Engineer: A phenylalanine on a loop marks this site on the cyanophage Pam3 baseplate plug protein gp18, or perhaps one domain of it. The target sequence is MIYITVPDENDSLSQITINETDYNIRFTYNECYDYWSFGLYNSDEEPVVAMTRIVPNFPLFHFYSGGSLPDGVFGCISDTEKVGREAFNEGTAEFVFIPSDEMDE

The starting binder is a nanobody: QVQLQESGGGLVQPGGSLRLSCAASGSIDGNFNMGWYRQDPGKGRELVALIFGDGKKVYAGSVKGRFTISRDNAKNTVYLEMSSLKPEDTAVYYCNAKRMETDDDVEQFWGQGTQVTVSS

Analyst: That is the target's Phe58, with residues numbered sequentially along each chain. The binder's CDR2 meets it and the target's Met103 to Glu105 tail, while CDR3 reaches from Arg53 to Glu81. Every structure and outcome here is a prediction, untested by experiment. Each step is compared with the running best, and only improvements carry forward.

Engineer: Which way does Thr102Arg/Asp104Trp shift predicted affinity?

Analyst: Downward. In CDR3, Thr102 rests against the target's Leu60, and the binder's Asp104 forms a salt bridge with the target's Arg53. The variant cannot be placed reliably. Removing that acid while adding a positive charge nearby may suit Arg53 poorly.

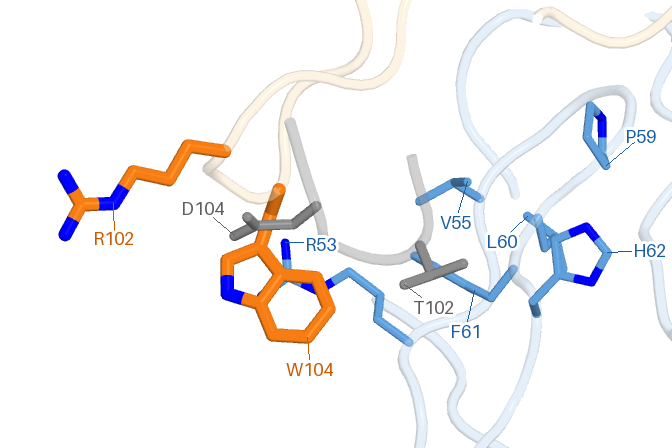
Thr102Arg/Asp104Trp near the target's Arg53 and Leu60, with old side chains gray, new ones orange and target residues blue. Only one of the repeated predictions is pictured each time, with dashes for its possible hydrogen bonds; the text goes by what most predictions agree on, which may be fewer bonds.

Engineer: Describe the predicted binding consequence of Val58Leu/Tyr59Pro.

Analyst: Decline, and a large one. Val58 in CDR2 sits against the target's Ile98 and Met103, while Tyr59 only grazes the target's Asp104. No dependable binding arrangement emerges. Leucine may fit badly, or proline may distort the strand.

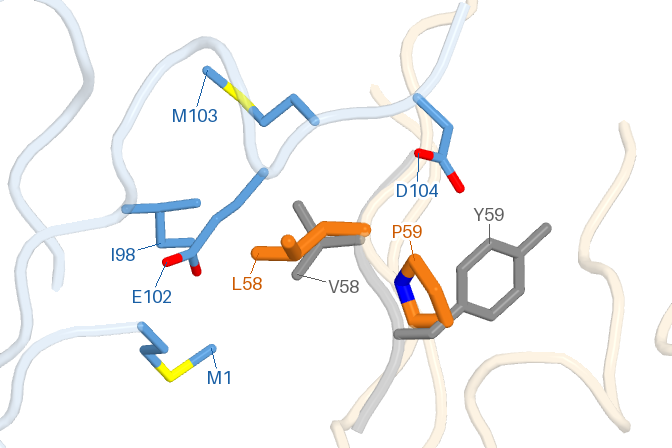
Val58Leu/Tyr59Pro laid onto the earlier pose, near the target's Ile98, Met103 and Asp104.

Engineer: Say we put in Gly55Thr/Arg99Lys. Gain, loss or no real change?

Analyst: No real change is predicted, so neither swap stays. Thr55 in CDR2 skims the target's Asp104 and Glu105, as glycine does. In CDR3, Arg99's backbone hydrogen bond to the target's Asn57 fades to a light touch with lysine, suggesting that this bond matters little.

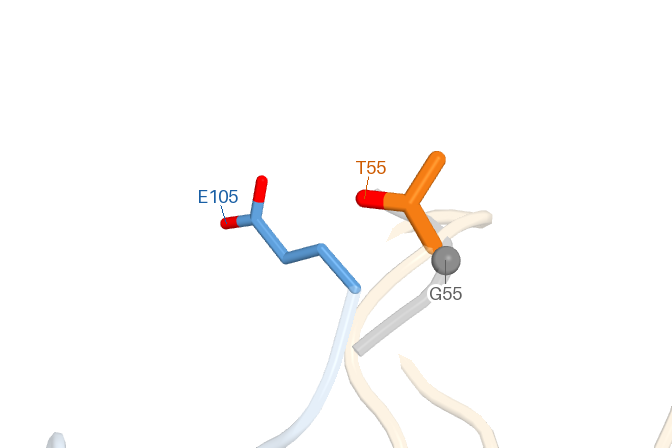
Gly55Thr beside the target's Glu105.

Engineer: Is Val58Ile/Tyr59Met likely to strengthen binding?

Analyst: No, it probably weakens it greatly. The binding mode becomes uncertain, this time without proline. Both attempts enlarge the valine facing the target's Ile98 and Met103, so space may be tight. Both also remove Tyr59, which could be supporting the nanobody itself.

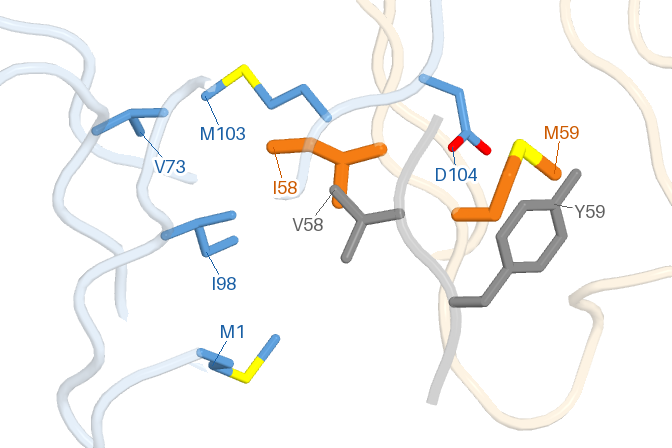
Val58Ile/Tyr59Met near the target's Ile98, Met103 and Asp104.

Engineer: In which direction does Phe52Asp/Lys57Arg move affinity?

Analyst: Steeply downward, by prediction, with no trustworthy placement. Phe52 in CDR2 lies against the target's Phe58 and Met103. Lys57 makes a backbone-to-backbone hydrogen bond with the target's Asp104 and a salt bridge with its Glu105. Arginine could preserve both, so I suspect the aspartate, a charge pushed into a greasy patch.

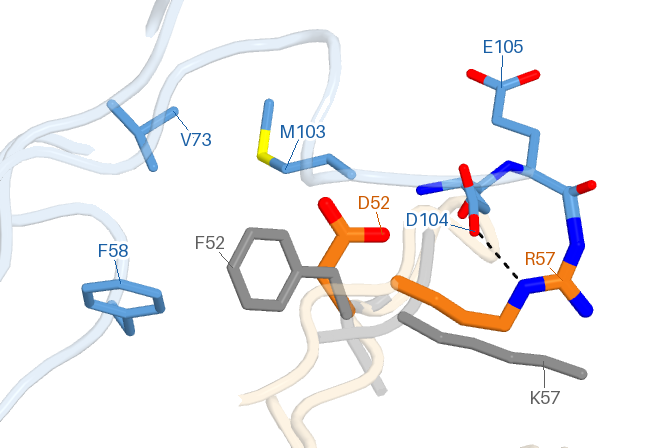
Phe52Asp/Lys57Arg near the target's Phe58, Met103, Asp104 and Glu105.

Engineer: What is the forecast for Lys56Ile/Asp104Glu?

Analyst: Decline, a severe one. Lys56 in CDR2 leans on the target's Met103, and the binder's Asp104 pairs with the target's Arg53. The variant's position is unresolved. Branched isoleucine lacks lysine's reach and charge beside the acidic tail, while glutamate keeps its charge but may overshoot Arg53.

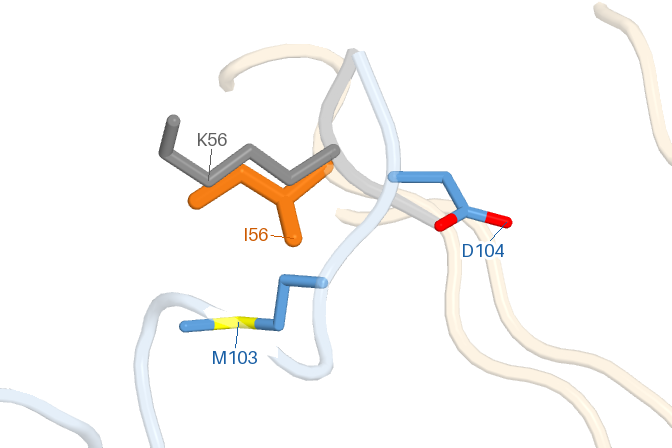
Lys56Ile laid onto the earlier pose, beside the target's Met103 and Asp104.

Engineer: Suppose we try Phe52Tyr/Lys56Trp. Gain, loss or neither?

Analyst: A large predicted loss, again without a reliable arrangement. Both original side chains touch the target's Met103, and Phe52 also meets its Phe58. An added hydroxyl and a bulky indole may crowd this patch, though their effects cannot be separated.

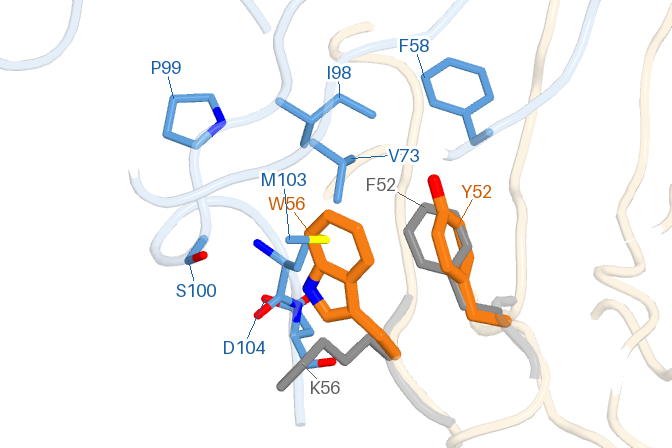
Phe52Tyr/Lys56Trp laid onto the earlier pose, near the target's Phe58 and Met103.

Engineer: Should Asn33Leu/Glu107Ser strengthen binding?

Analyst: Yes, likely, and it becomes the running best. Asn33 in CDR1 hydrogen-bonds to the backbone of the target's Phe58, whereas leucine packs against that residue. In CDR3, Glu107 has no lasting contact, Ser107 brushes the target's Glu81, and Met100 gains contact with the target's Asn57. Nonpolar cover for Phe58 may help, as may removing an acid near Glu81.

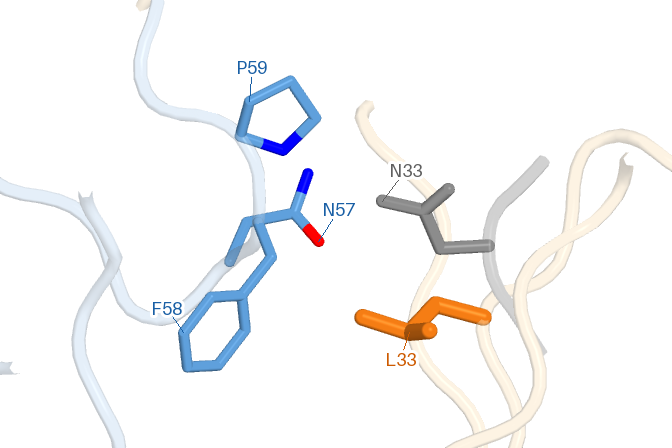
Asn33Leu beside the target's Asn57, Phe58 and Pro59.

Engineer: Where does Met100Glu/Asp103Ser send predicted affinity?

Analyst: Downward. Met100 lies across the target's Val55, Asn57 and Phe61, but glutamate only grazes Asn57. Ser103 loses the aspartate's faint touch on Phe61. The binder's Tyr59 gains contact with the target's Asp104, while its framework Tyr37 loses the target's Ile77. Reduced nonpolar packing in this design could explain the drop.

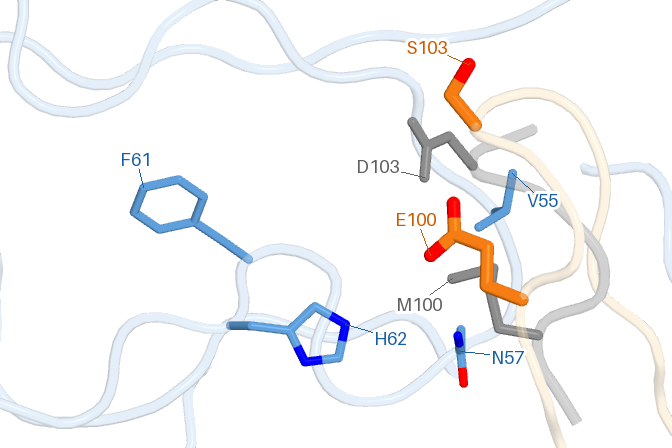
Met100Glu/Asp103Ser near the target's Val55, Asn57 and Phe61.

Engineer: Sum up the expected effect of Phe52Met/Lys56His.

Analyst: Decline, a steep one. In the running best, Phe52 contacts the target's Phe58 and Lys56 its Met103. No convincing complex emerges after the swaps. Methionine remains nonpolar, but histidine is shorter than lysine and mostly uncharged, which may suit the acidic tail less well.

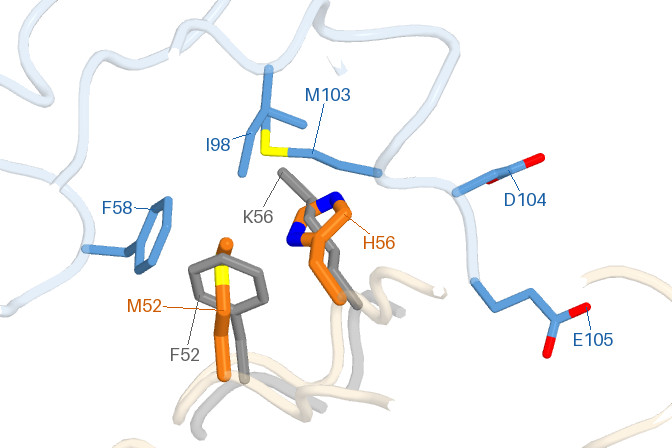
Phe52Met/Lys56His near the target's Phe58, Met103 and Glu105.

Engineer: Say we introduce Lys56His/Lys57Tyr. Gain, loss or no real change?

Analyst: A heavy predicted loss, with the placement in doubt. Lys56 rests on the target's Met103, and Lys57's backbone bonds to the target's Asp104. Tyrosine could make that bond in principle, but losing both positive charges probably reduces attraction to the tail.

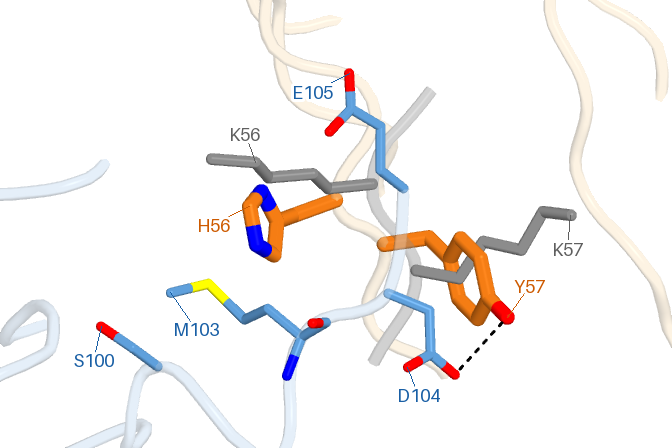
Lys56His/Lys57Tyr beside the target's Met103, Asp104 and Glu105.

Engineer: Is Lys56Glu/Gln108Glu likely to tighten binding?

Analyst: No, it probably weakens it sharply, and no pose is dependable. Besides Lys56's contact with the target's Met103, this disturbs Gln108 in CDR3, which hydrogen-bonds to the backbone of the target's Ser78 and both bonds to and leans on its Glu81. Glutamate lacks glutamine's side-chain hydrogen donor, and both new charges face acidic regions.

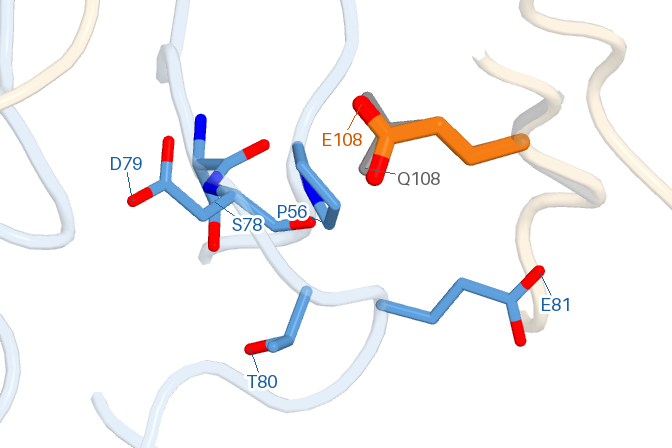
Gln108Glu laid onto the earlier pose, near the target's Ser78, Asp79, Thr80 and Glu81.

Engineer: Which way does Phe52Met/Lys98Asn move the affinity prediction?

Analyst: Strongly upward, giving a new running best. Met52 keeps the target's Phe58 and also reaches its Met103, perhaps through flexibility. In CDR3, Asn98 keeps lysine's contact with the target's Pro56 but releases its Asn57. The binder's Leu33 picks up Asn57 as Val106 leaves it, and Gln108 adds packing and a hydrogen bond to the backbone of the target's Thr80. Neither swap can take sole credit, but Met52 doing well here points to His56 as the earlier problem.

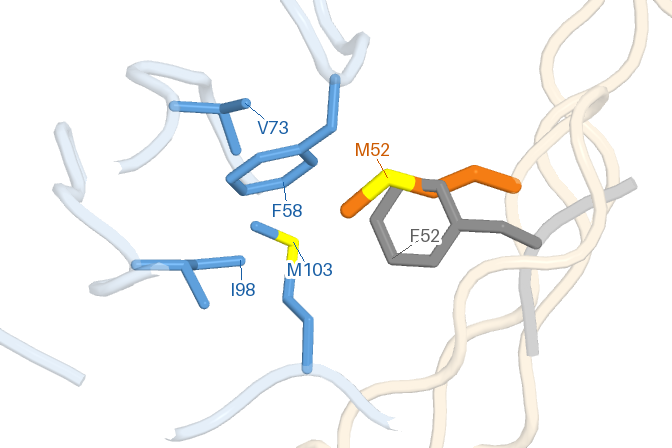
Phe52Met near the target's Phe58, Val73, Ile98 and Met103.

Engineer: What verdict describes the predicted effect of Met52Ser/Asn98Val?

Analyst: Decline, a large one, with no secure placement. Serine is probably too small and polar to replace methionine against the target's Phe58 and Met103. Valine also substitutes a branched, nonpolar group for the amide beside the target's Pro56, which may contribute.

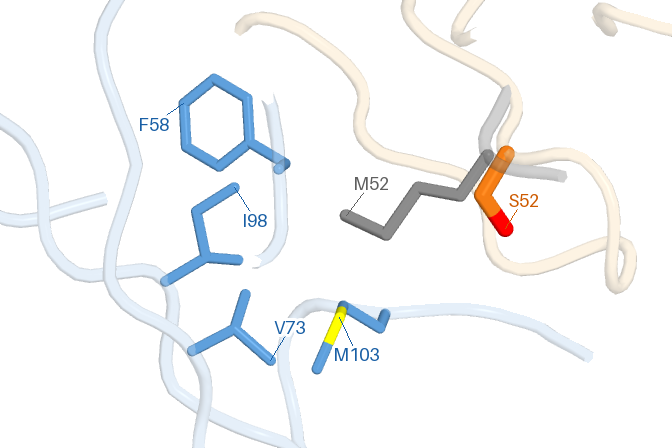
Met52Ser laid onto the earlier pose, near the target's Phe58 and Met103.

Engineer: Suppose we make Lys57Thr/Asn98Arg. Gain, loss or neither?

Analyst: A large predicted loss. Thr57 retains the backbone pairing with the target's Asp104 and adds another hydrogen bond to that backbone. Arg98 still contacts the target's Pro56 and now bonds to its backbone too. However, the binder's Gln108 loses its hydrogen bonds to the backbone of the target's Ser78, Thr80 and Glu81. Arginine's bulk may dislodge that anchor, and losing Lys57's charge may also cost something.

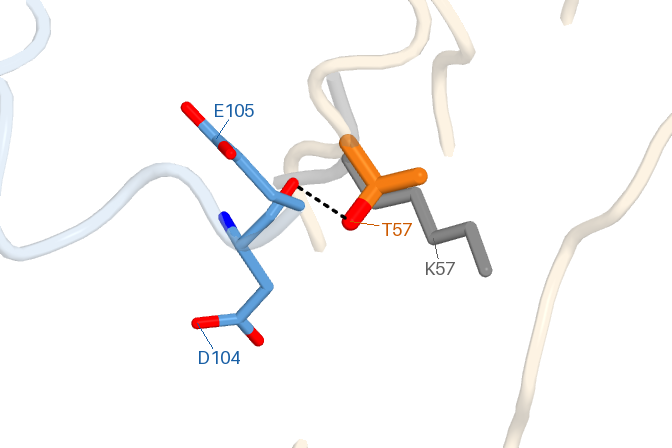
Lys57Thr beside the target's Asp104 and Glu105.

Engineer: Is Met100Glu/Asp103Ala likely to strengthen binding?

Analyst: Yes, likely, and both swaps are kept. Met100 now contacts only the target's Asn57, which glutamate merely brushes. The binder's Asp103 grazes the target's Arg53, alanine grazes its Val55 instead, and the binder's Val106 regains Asn57. These contacts do not clearly explain the gain. Glu100 fared worse earlier alongside Ser103, so the partner swap or the changed background may matter.

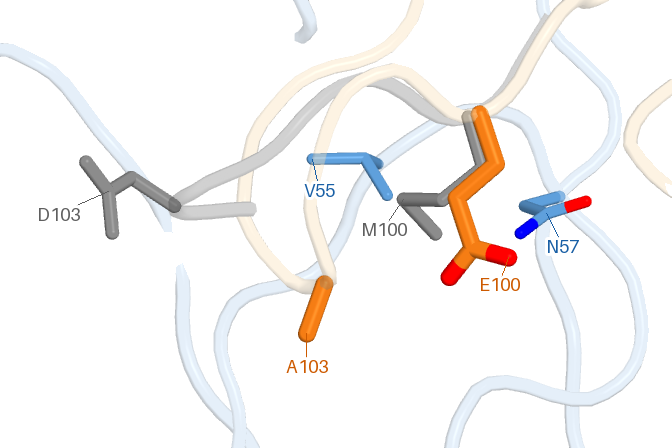
Met100Glu/Asp103Ala near the target's Val55 and Asn57.

Engineer: Which design is best overall?

Analyst: The one carrying Asn33Leu/Phe52Met/Lys98Asn/Met100Glu/Asp103Ala/Glu107Ser. It is predicted to bind far better than the start, with a confidently modelled interface: QVQLQESGGGLVQPGGSLRLSCAASGSIDGNFLMGWYRQDPGKGRELVALIMGDGKKVYAGSVKGRFTISRDNAKNTVYLEMSSLKPEDTAVYYCNANREETADDVSQFWGQGTQVTVSS

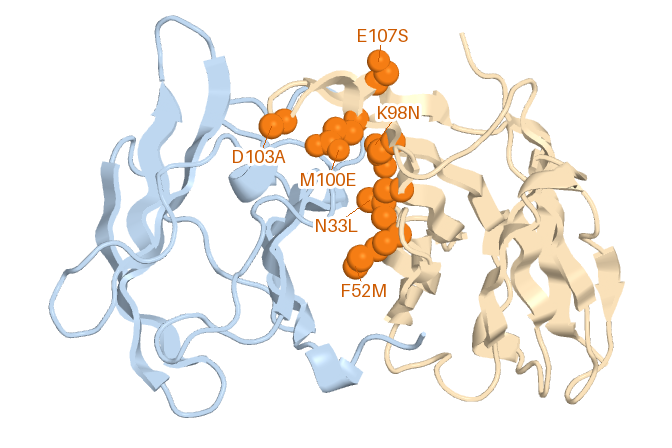
The final complex, with the target pale blue, the binder pale orange and side chains that differ from the start as orange spheres.

Engineer: What does this target want from a binder?

Analyst: The predictions favor nonpolar cover for the target's Phe58 from the binder's Leu33, Leu50 and Met52, with Val58 against the target's Ile98. Framework Tyr37 and Leu47 cover the target's Ile77. Along the acidic tail they favor lysines: Lys56 lies against the target's Met103 and forms a salt bridge with its Glu105, while Lys57 pairs with its backbone.

In CDR3 they favor compact Asn98 at the target's Pro56, Val106 against its Val55 and Asn57, and aspartate at binder position 104 beside its Arg53. Gln108 and framework Trp110 supply hydrogen bonds to the target's backbone between Ser78 and Glu81.

They disfavor polar residues at binder position 52, replacing either lysine, changing Val58 and Tyr59 together, an acid at 108, and new hydrogen bonds gained at the expense of Gln108's. Because all swaps come in pairs, each single-position preference remains an inference.